Client: The target is the phosphoenolpyruvate-utilizing N-terminal domain-containing protein from Mycoplasmopsis cynos.

Target sequence: MTIKGIGASKGVAISKVFKIEELPLEITKNTNNIEAELKLYQDARNIVVDKLEKTKQLANNSEHSAIFDAHIGFVLDPFAIESIENSIKNNNETAEYATREFYNGFAETFKMLDDPYLKERAADVYDVLKKLLYVYNGIQEPDLANISEEVVIVAEDLSPSQTVQLNKKFVKGFVTNIGGPTSHTAIIL

Starting minibinder: SEEREDLLVQALLRQLGRAFREAWRAGKSKELKREFLRAAEKARREFPLSEEAERFYREVRDAIESA

This is the structural model for those sequences.
């Protein structure tokens, strides 16, 4: 079986594969158990915030620590919480659907701004969304900071917080999916 | 919906205020103020705002101007 891809850099890497699990594209929109979905959302926030606080404690400088503080701020934004809870309570939306719709819209508002610095904040918003979606789907976010052998990472994409954790000593390349399931890009480090 | 959109804009404005304060601590300049005031005004113009969201826009604007 062969897969078509695009080589983004030249070189050869021979290493073990570290595959990052993909999120499903399909999300159920509606629920008949609002209280369960509200609790699911609350639990997801707590889980993601706890992980961010732990990763922040591992950060070696204030620049990396600020990234995690910003992400915690996105998860706990009072307008985000109000919007998502209202969508669950008033529109019978699942926690996962309401969360995706809010944070996709939120990222789009940043992308509408002309300033490159503010446009970069959209990536942070997508990172927060991805972390919450991992929780809803029972997918363990990989512990990239503790990779202790040479690997090639295979993933749909890497978030800013995932990239910060990488130790270049061990990561020899990436294989990502740009543009869809029939397209892949490899980068040799 | 219109309620979700109004809350999205308020969230955006809140985060613009936070990002401004962070950047201002790192280095103060008139250009930085101008950039963030322009971003807040663009957010205000692109979305119909409730009276609550409009009041919040003014609070963020004033905080940036007074820094």
């Amino acid at each position: 079986m062969t897969i078509k891809g695009i080589g983004a850099s030249k070189g050869v890497a021979i290493s073990k594969v570290f595959k990052i699990e993909e999120l499903p594209l399909e999300i159920t929109k509606n629920t008949n158990n609002i209280e369960a979905e509200l609790k699911l959302y609350q639990d997801a926030r707590n889980i993601v915030v706890d992980k961010l606080e732990k990763t922040k404690q591992l950060a070696n400088n204030s620049e990396h620590s600020a990234i995690f503080d910003a992400h915690i701020g996105f998860v706990l934004d009072p307008f985000a919480i109000e919007s998502i809870e209202n969508s669950i309570k008033n529109n019978n939306e699942t926690a996962e659907y309401a969360t995706r719709e809010f944070y996709n819209g939120f990222a789009e508002t940043f992308k509408m701004l002309d300033d490159p610095y503010l446009k970069e904040r959209a990536a942070d918003v997508y990172d927060v969304l991805k972390k919450l979606l991992y929780v809803y789907n029972g997918i363990q976010e990989p512990d990239l900071a503790n990779i202790s052998e040479e690997v090639v990472i295979v993933a749909e994409d890497l978030s800013p917080s995932q990239t910060v954790q990488l130790n270049k000593k061990f990561v020899k390349g990436f294989v990502t999916n740009i543009g869809g399931p029939t397209s892949h890009t490899a980068i040799i480090l | 919906s219109e309620e979700r959109e109004d809350l999205l804009v308020q969230a955006l404005l809140r985060q613009l205020g936070r990002a401004f304060r962070e950047a201002w601590r790192a280095g103060k300049s008139k250009e930085l103020k101008r950039e963030f005031l322009r971003a807040a005004e663009k957010a205000r113009r692109e979305f119909p705002l409730s009276e609550e969201a409009e009041r919040f826009y003014r609070e963020v604007r004033d905080a940036i101007e007074s820094a």

Consultant: All structures and changes in binding discussed here are predictions, not measurements.

Client: What does F56L do in the binder's third helix?

Consultant: The mutant scores far below the starting sequence, which remains the working design. F56 rests against target F79, whereas with leucine the binder cannot be placed reliably. The smaller side chain may be a poor replacement for a contact between aromatic rings.

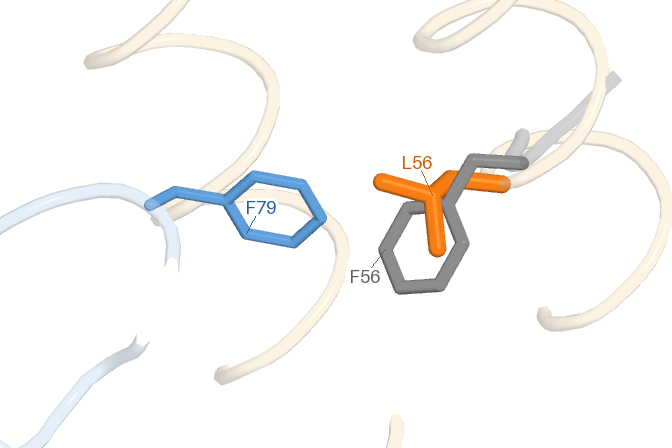
F56L laid onto the earlier pose near target F79, with the old side chain gray, the new one orange and target residues blue. The close-ups each come from a single predicted structure, whose polar contacts are dashed; a bond that most other predictions lack is treated as absent in the text.

Client: What about L12Y, in the first helix?

Consultant: It is predicted to weaken binding greatly. L12 lies against target T109 and F110. Tyrosine keeps these, reaches target L113 and L118, and hydrogen-bonds to D115. But the binder shifts, its Q15 leaving target F110 and its F36 leaving L118, so the extra bulk probably disturbs the wider fit.

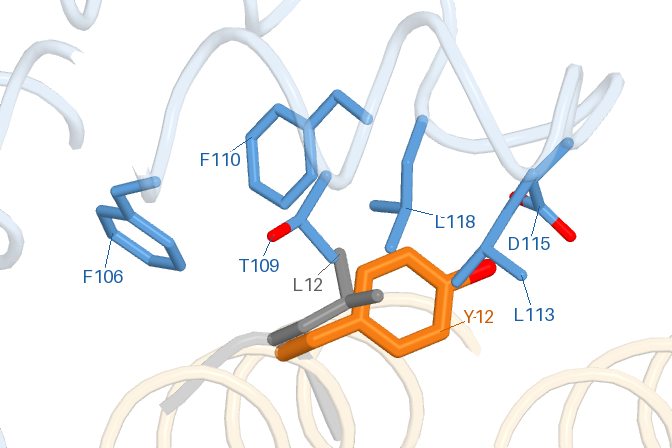
L12Y with target T109, F110, L113, D115 and L118.

Client: And E52R, in the third helix?

Consultant: That is expected to help, and it joins the working design. E52 has no stable partner, while arginine forms a salt bridge with target E82, so the charge reversal plausibly suits this acidic spot. Binder R4, A11 and L12 also gain contacts with target E101, F79 and L113, respectively.

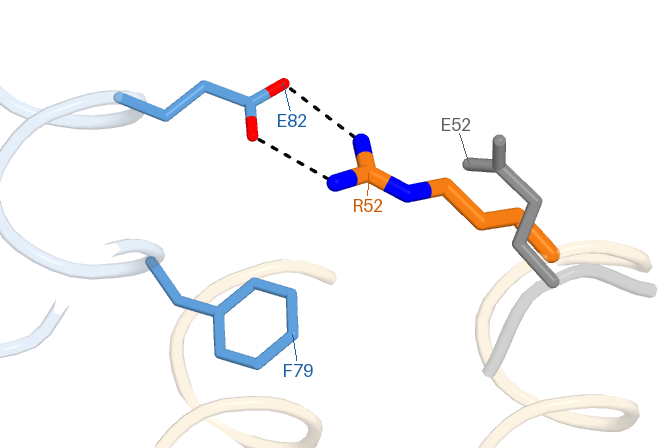
E52R with target F79 and E82.

Client: How does L7F fare in the first helix?

Consultant: It scores far below the working design. Both side chains touch target F79, E82 and S83, although binder A11 loses its contact with F79. The ring may fit less comfortably, but the contacts hardly explain so large a drop.

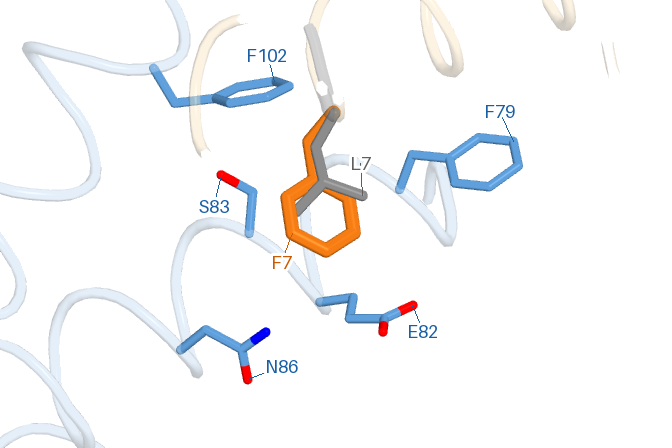
L7F beside target F79, E82 and S83.

Client: What happens with R4K, near the start of that helix?

Consultant: Predicted binding is much weaker. Lysine preserves the hydrogen bond to target S87 and the salt bridge with E93, but loses arginine's packing against E101 and F102. Binder A11 also parts from target F79. Positive charge alone seems insufficient, perhaps because arginine's broad, flat end also supplies packing surface.

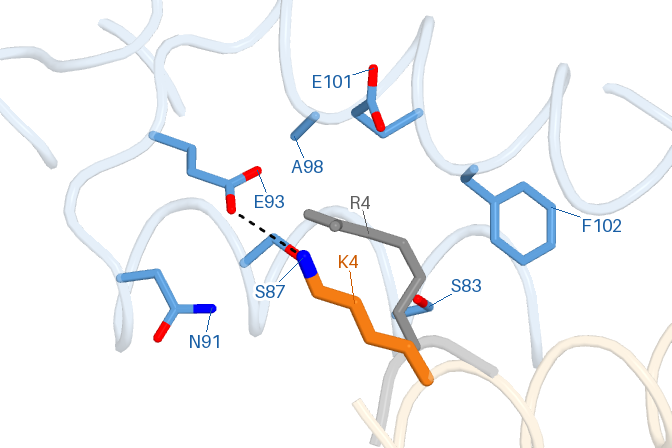
R4K with target S87, E93, E101 and F102.

Client: And R14I, further along the same helix?

Consultant: This is expected to hurt badly. R14 pairs with target D77 and lies along P78 and F79, and the mutant has no dependable bound arrangement. Isoleucine lacks both the charge and the reach, either of which could matter.

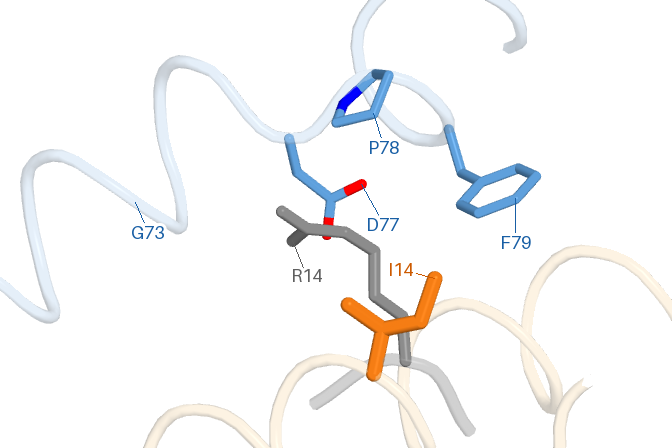
R14I with target D77, P78 and F79.

Client: What is the effect of L16M, also in the first helix?

Consultant: It is predicted to weaken binding sharply. L16 nestles against target L113 and L118, but with methionine the binder's placement becomes uncertain. Both side chains are hydrophobic, so leucine's branched shape and lower flexibility may be what suits this patch.

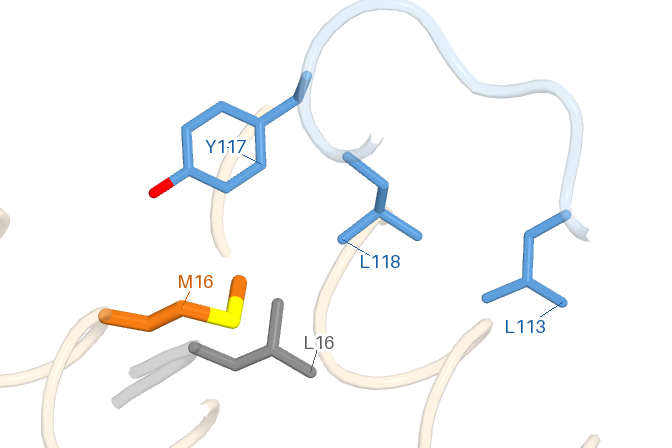
L16M near target L113, Y117 and L118.

Client: Back at binder position 4, how does R4Y do?

Consultant: The mutant scores far below the working design and yields no convincing complex. Tyrosine offers a flat surface but cannot replace arginine's salt bridge with target E93. Taken with R4K, this suggests that the site needs charge and packing together.

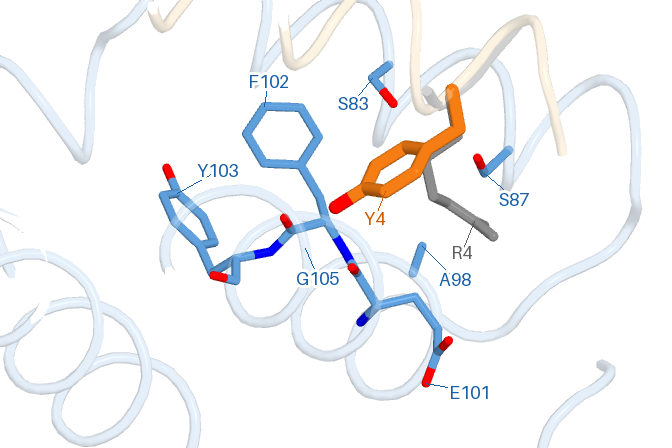
R4Y laid onto the earlier pose near target S87, E101 and F102.

Client: What about F47L, in the loop after the binder's second helix?

Consultant: It is expected to hurt considerably. F47 touches target T109 and M112, while leucine trades M112 for L113. Binder K42 loses its hydrogen bond to the target M112 backbone, binder R4 and Q15 lose some packing, and binder E3 approaches the like-charged target E82. New contacts, including a salt bridge from binder R38 to target D115, apparently cannot compensate.

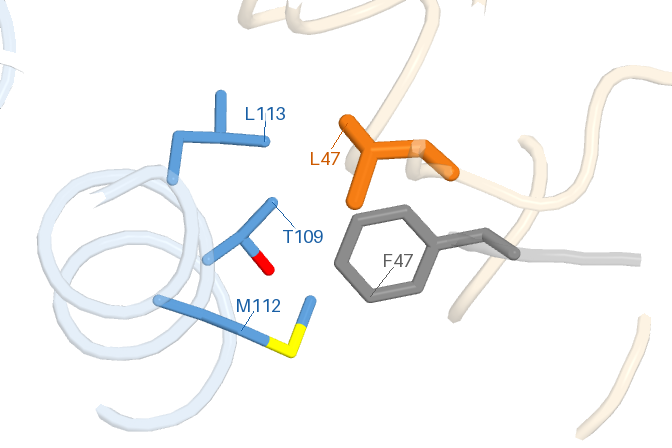
F47L with target T109, M112 and L113.

Client: How does A11L turn out in the first helix?

Consultant: Binding is predicted to weaken greatly. A11 sits against target F79 and F106, and the leucine mutant has no well-defined position on the target. There is probably too little room beside those rings for a larger side chain.

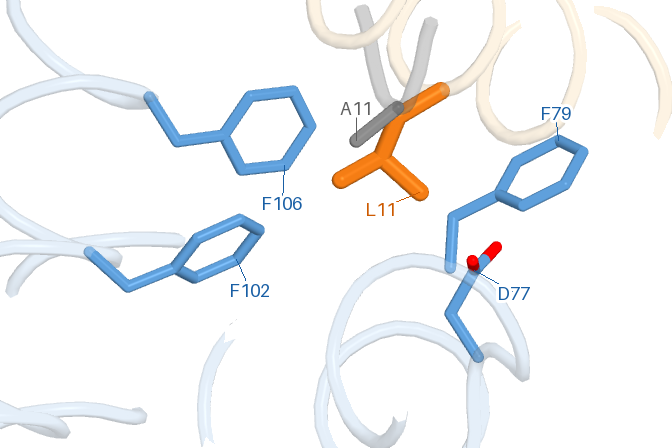
A11L among target F79, F102 and F106.

Client: And K42W, in the second helix?

Consultant: That scores far below the working design. K42 hydrogen-bonds to the backbone of target M112 and leans on L113. With tryptophan the complex is too uncertain to interpret, though a rigid, bulky ring may be unable to follow lysine's path.

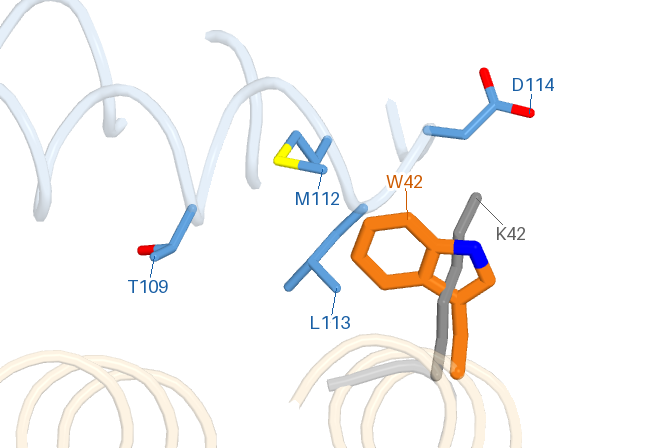
K42W laid onto the earlier pose near target M112, L113 and D114.

Client: What does F56Y do in the third helix?

Consultant: It is predicted to strengthen binding, so the working design becomes E52R+F56Y. Tyrosine meets target F79 just as phenylalanine does, and binder E3 gains packing against target N86. Together with F56L, this suggests a preference for an aromatic ring, although no new contact at this position explains the hydroxyl's benefit.

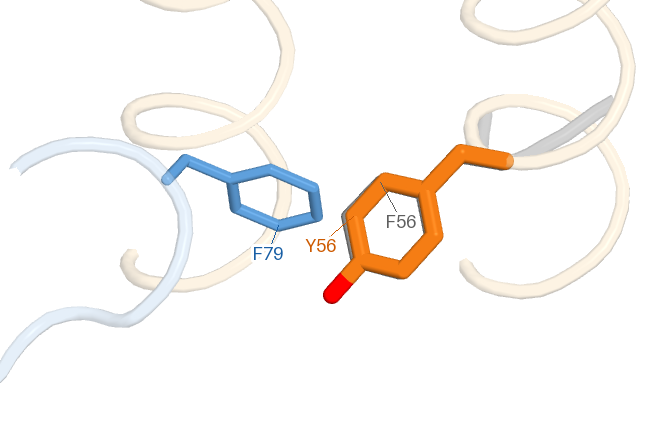
F56Y beside target F79.

Client: What about R18I, in the first helix?

Consultant: It scores about level with the working design and is not carried forward. R18 only grazes target G73, and isoleucine makes no lasting contact, so there seems to be little to lose here.

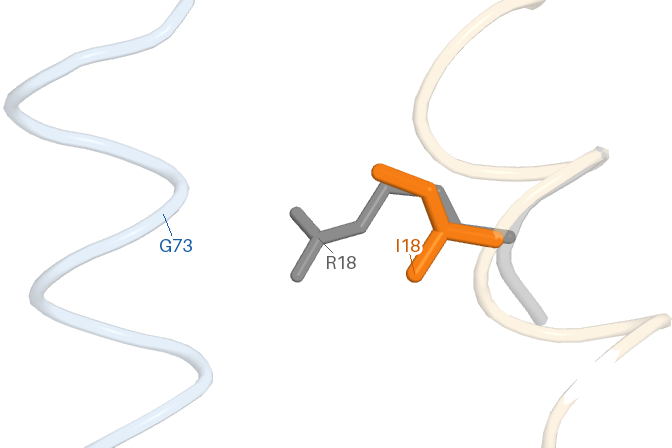
R18I near target G73.

Client: How does A11Q fare in that helix?

Consultant: It is expected to hurt severely, and no trustworthy bound structure emerges. Like leucine, glutamine is larger than alanine. A polar and a hydrophobic replacement both faring so poorly points to limited space beside target F106.

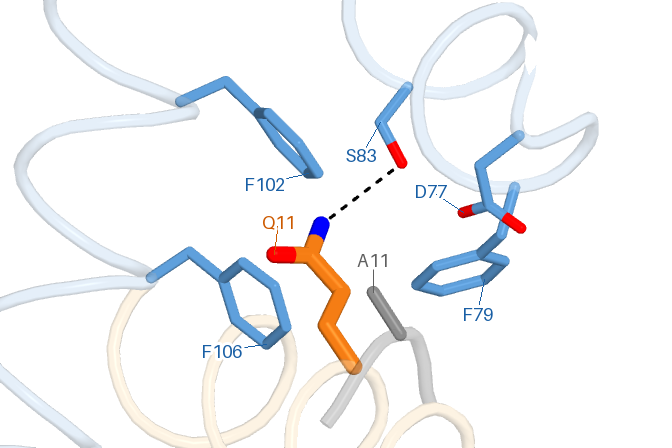
A11Q among target F79, F102 and F106.

Client: And R52Q, in the third helix?

Consultant: This mutant scores far below the working design. The salt bridge with target E82 disappears, and glutamine finds no regular partner. Since arginine outperforms both glutamate and glutamine, its value likely comes from positive charge and reach, beyond simply removing an acid.

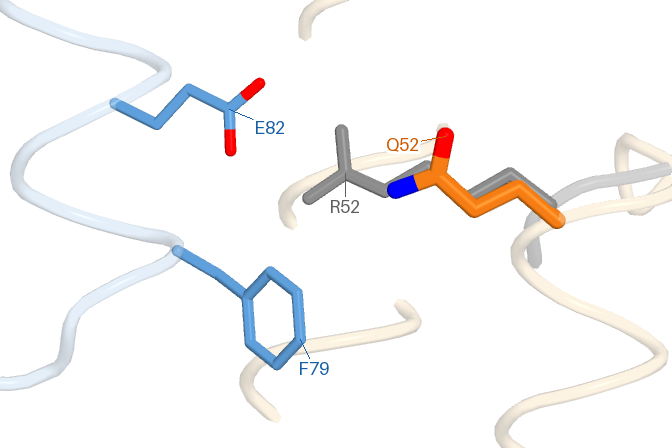
R52Q with target F79 and E82.

Client: What happens with F36V, in the second helix?

Consultant: Predicted binding is essentially unchanged, and the working design keeps F36. Valine gives up the contact with target Y117, while binder A39 replaces binder K42 against target L113. The ring's contact with Y117 therefore appears dispensable.

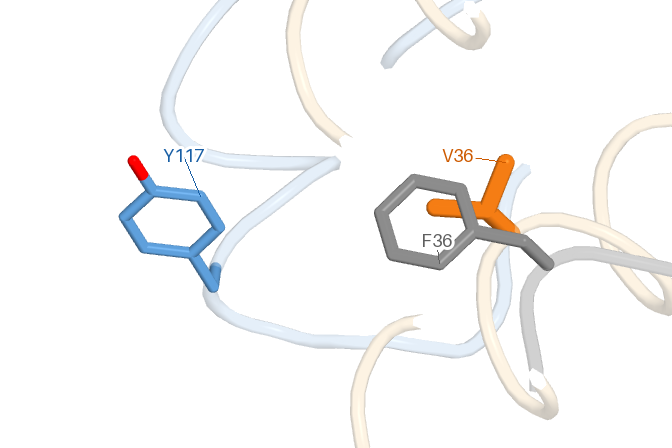
F36V near target Y117.

Client: How does the loop substitution F47L do now that Y56 is present?

Consultant: It scores below the working design. Leucine again exchanges target M112 for L113, and binder Q15 loses its packing on target F106 and F110. In both backgrounds, phenylalanine may help keep the first helix seated.

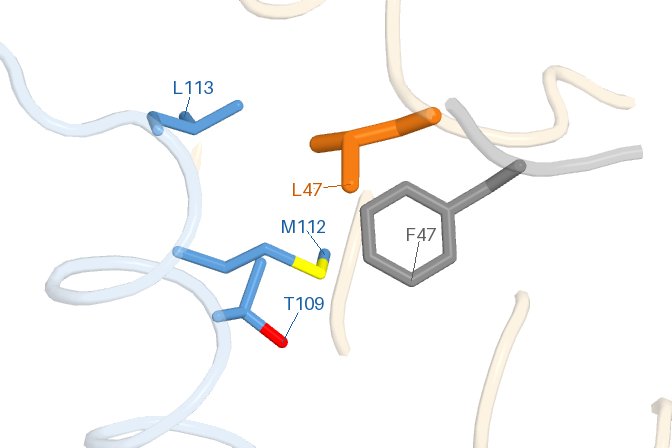
F47L beside target T109, M112 and L113.

Client: And E35R, in the second helix?

Consultant: It is predicted to strengthen binding and enters the working design. E35 touches target Y117 but lies near the negatively charged D115. Arginine forms a salt bridge with D115, plausibly turning repulsion into attraction. Binder K42 also pairs with target D114, binder F36 moves from target Y117 to L118, and binder E3 loses its packing on target N86.

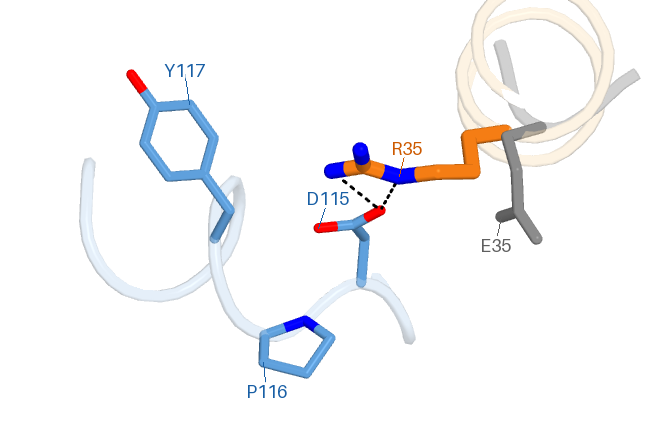
E35R with target D115, P116 and Y117.

Client: Which design is best overall?

Consultant: E35R+E52R+F56Y, which scores far above the start and has a confidently predicted interface.

Its sequence is: SEEREDLLVQALLRQLGRAFREAWRAGKSKELKRRFLRAAEKARREFPLSERAERYYREVRDAIESA

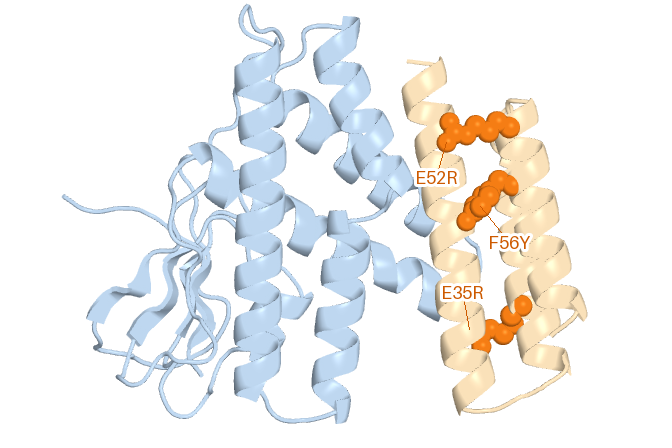
The whole final complex, with the target pale blue, the binder pale orange and the side chains of E35R+E52R+F56Y as orange spheres.

Client: So what does this target want from a binder?

Consultant: The predictions favor a closely fitting helix along the target's hydrophobic surface, which includes F79, F102, F106, F110, L113 and L118. The binder covers it with leucines at 7, 8, 12 and 16 and a small alanine at 11. Binder Q15 adds packing and a hydrogen bond to target D77, though neither it nor L8 is varied here. Aromatic side chains are favored at binder 47, against target T109 and M112, and at binder 56, preferably tyrosine, against target F79.

Around that core, they favor arginines facing the target's acids: binder R4 with E93, R14 with D77, R35 with D115 and R52 with E82, alongside binder K42 with D114. Binder positions 18 and 36 look more tolerant, each on the evidence of one substitution.

They argue against adding bulk at binder 7, 11 or 12, replacing the rings at 47 or 56 with leucine, or removing those positive charges. Even conservative substitutions such as R4K and L16M are predicted to weaken binding greatly, so shape appears to matter along with charge and hydrophobicity.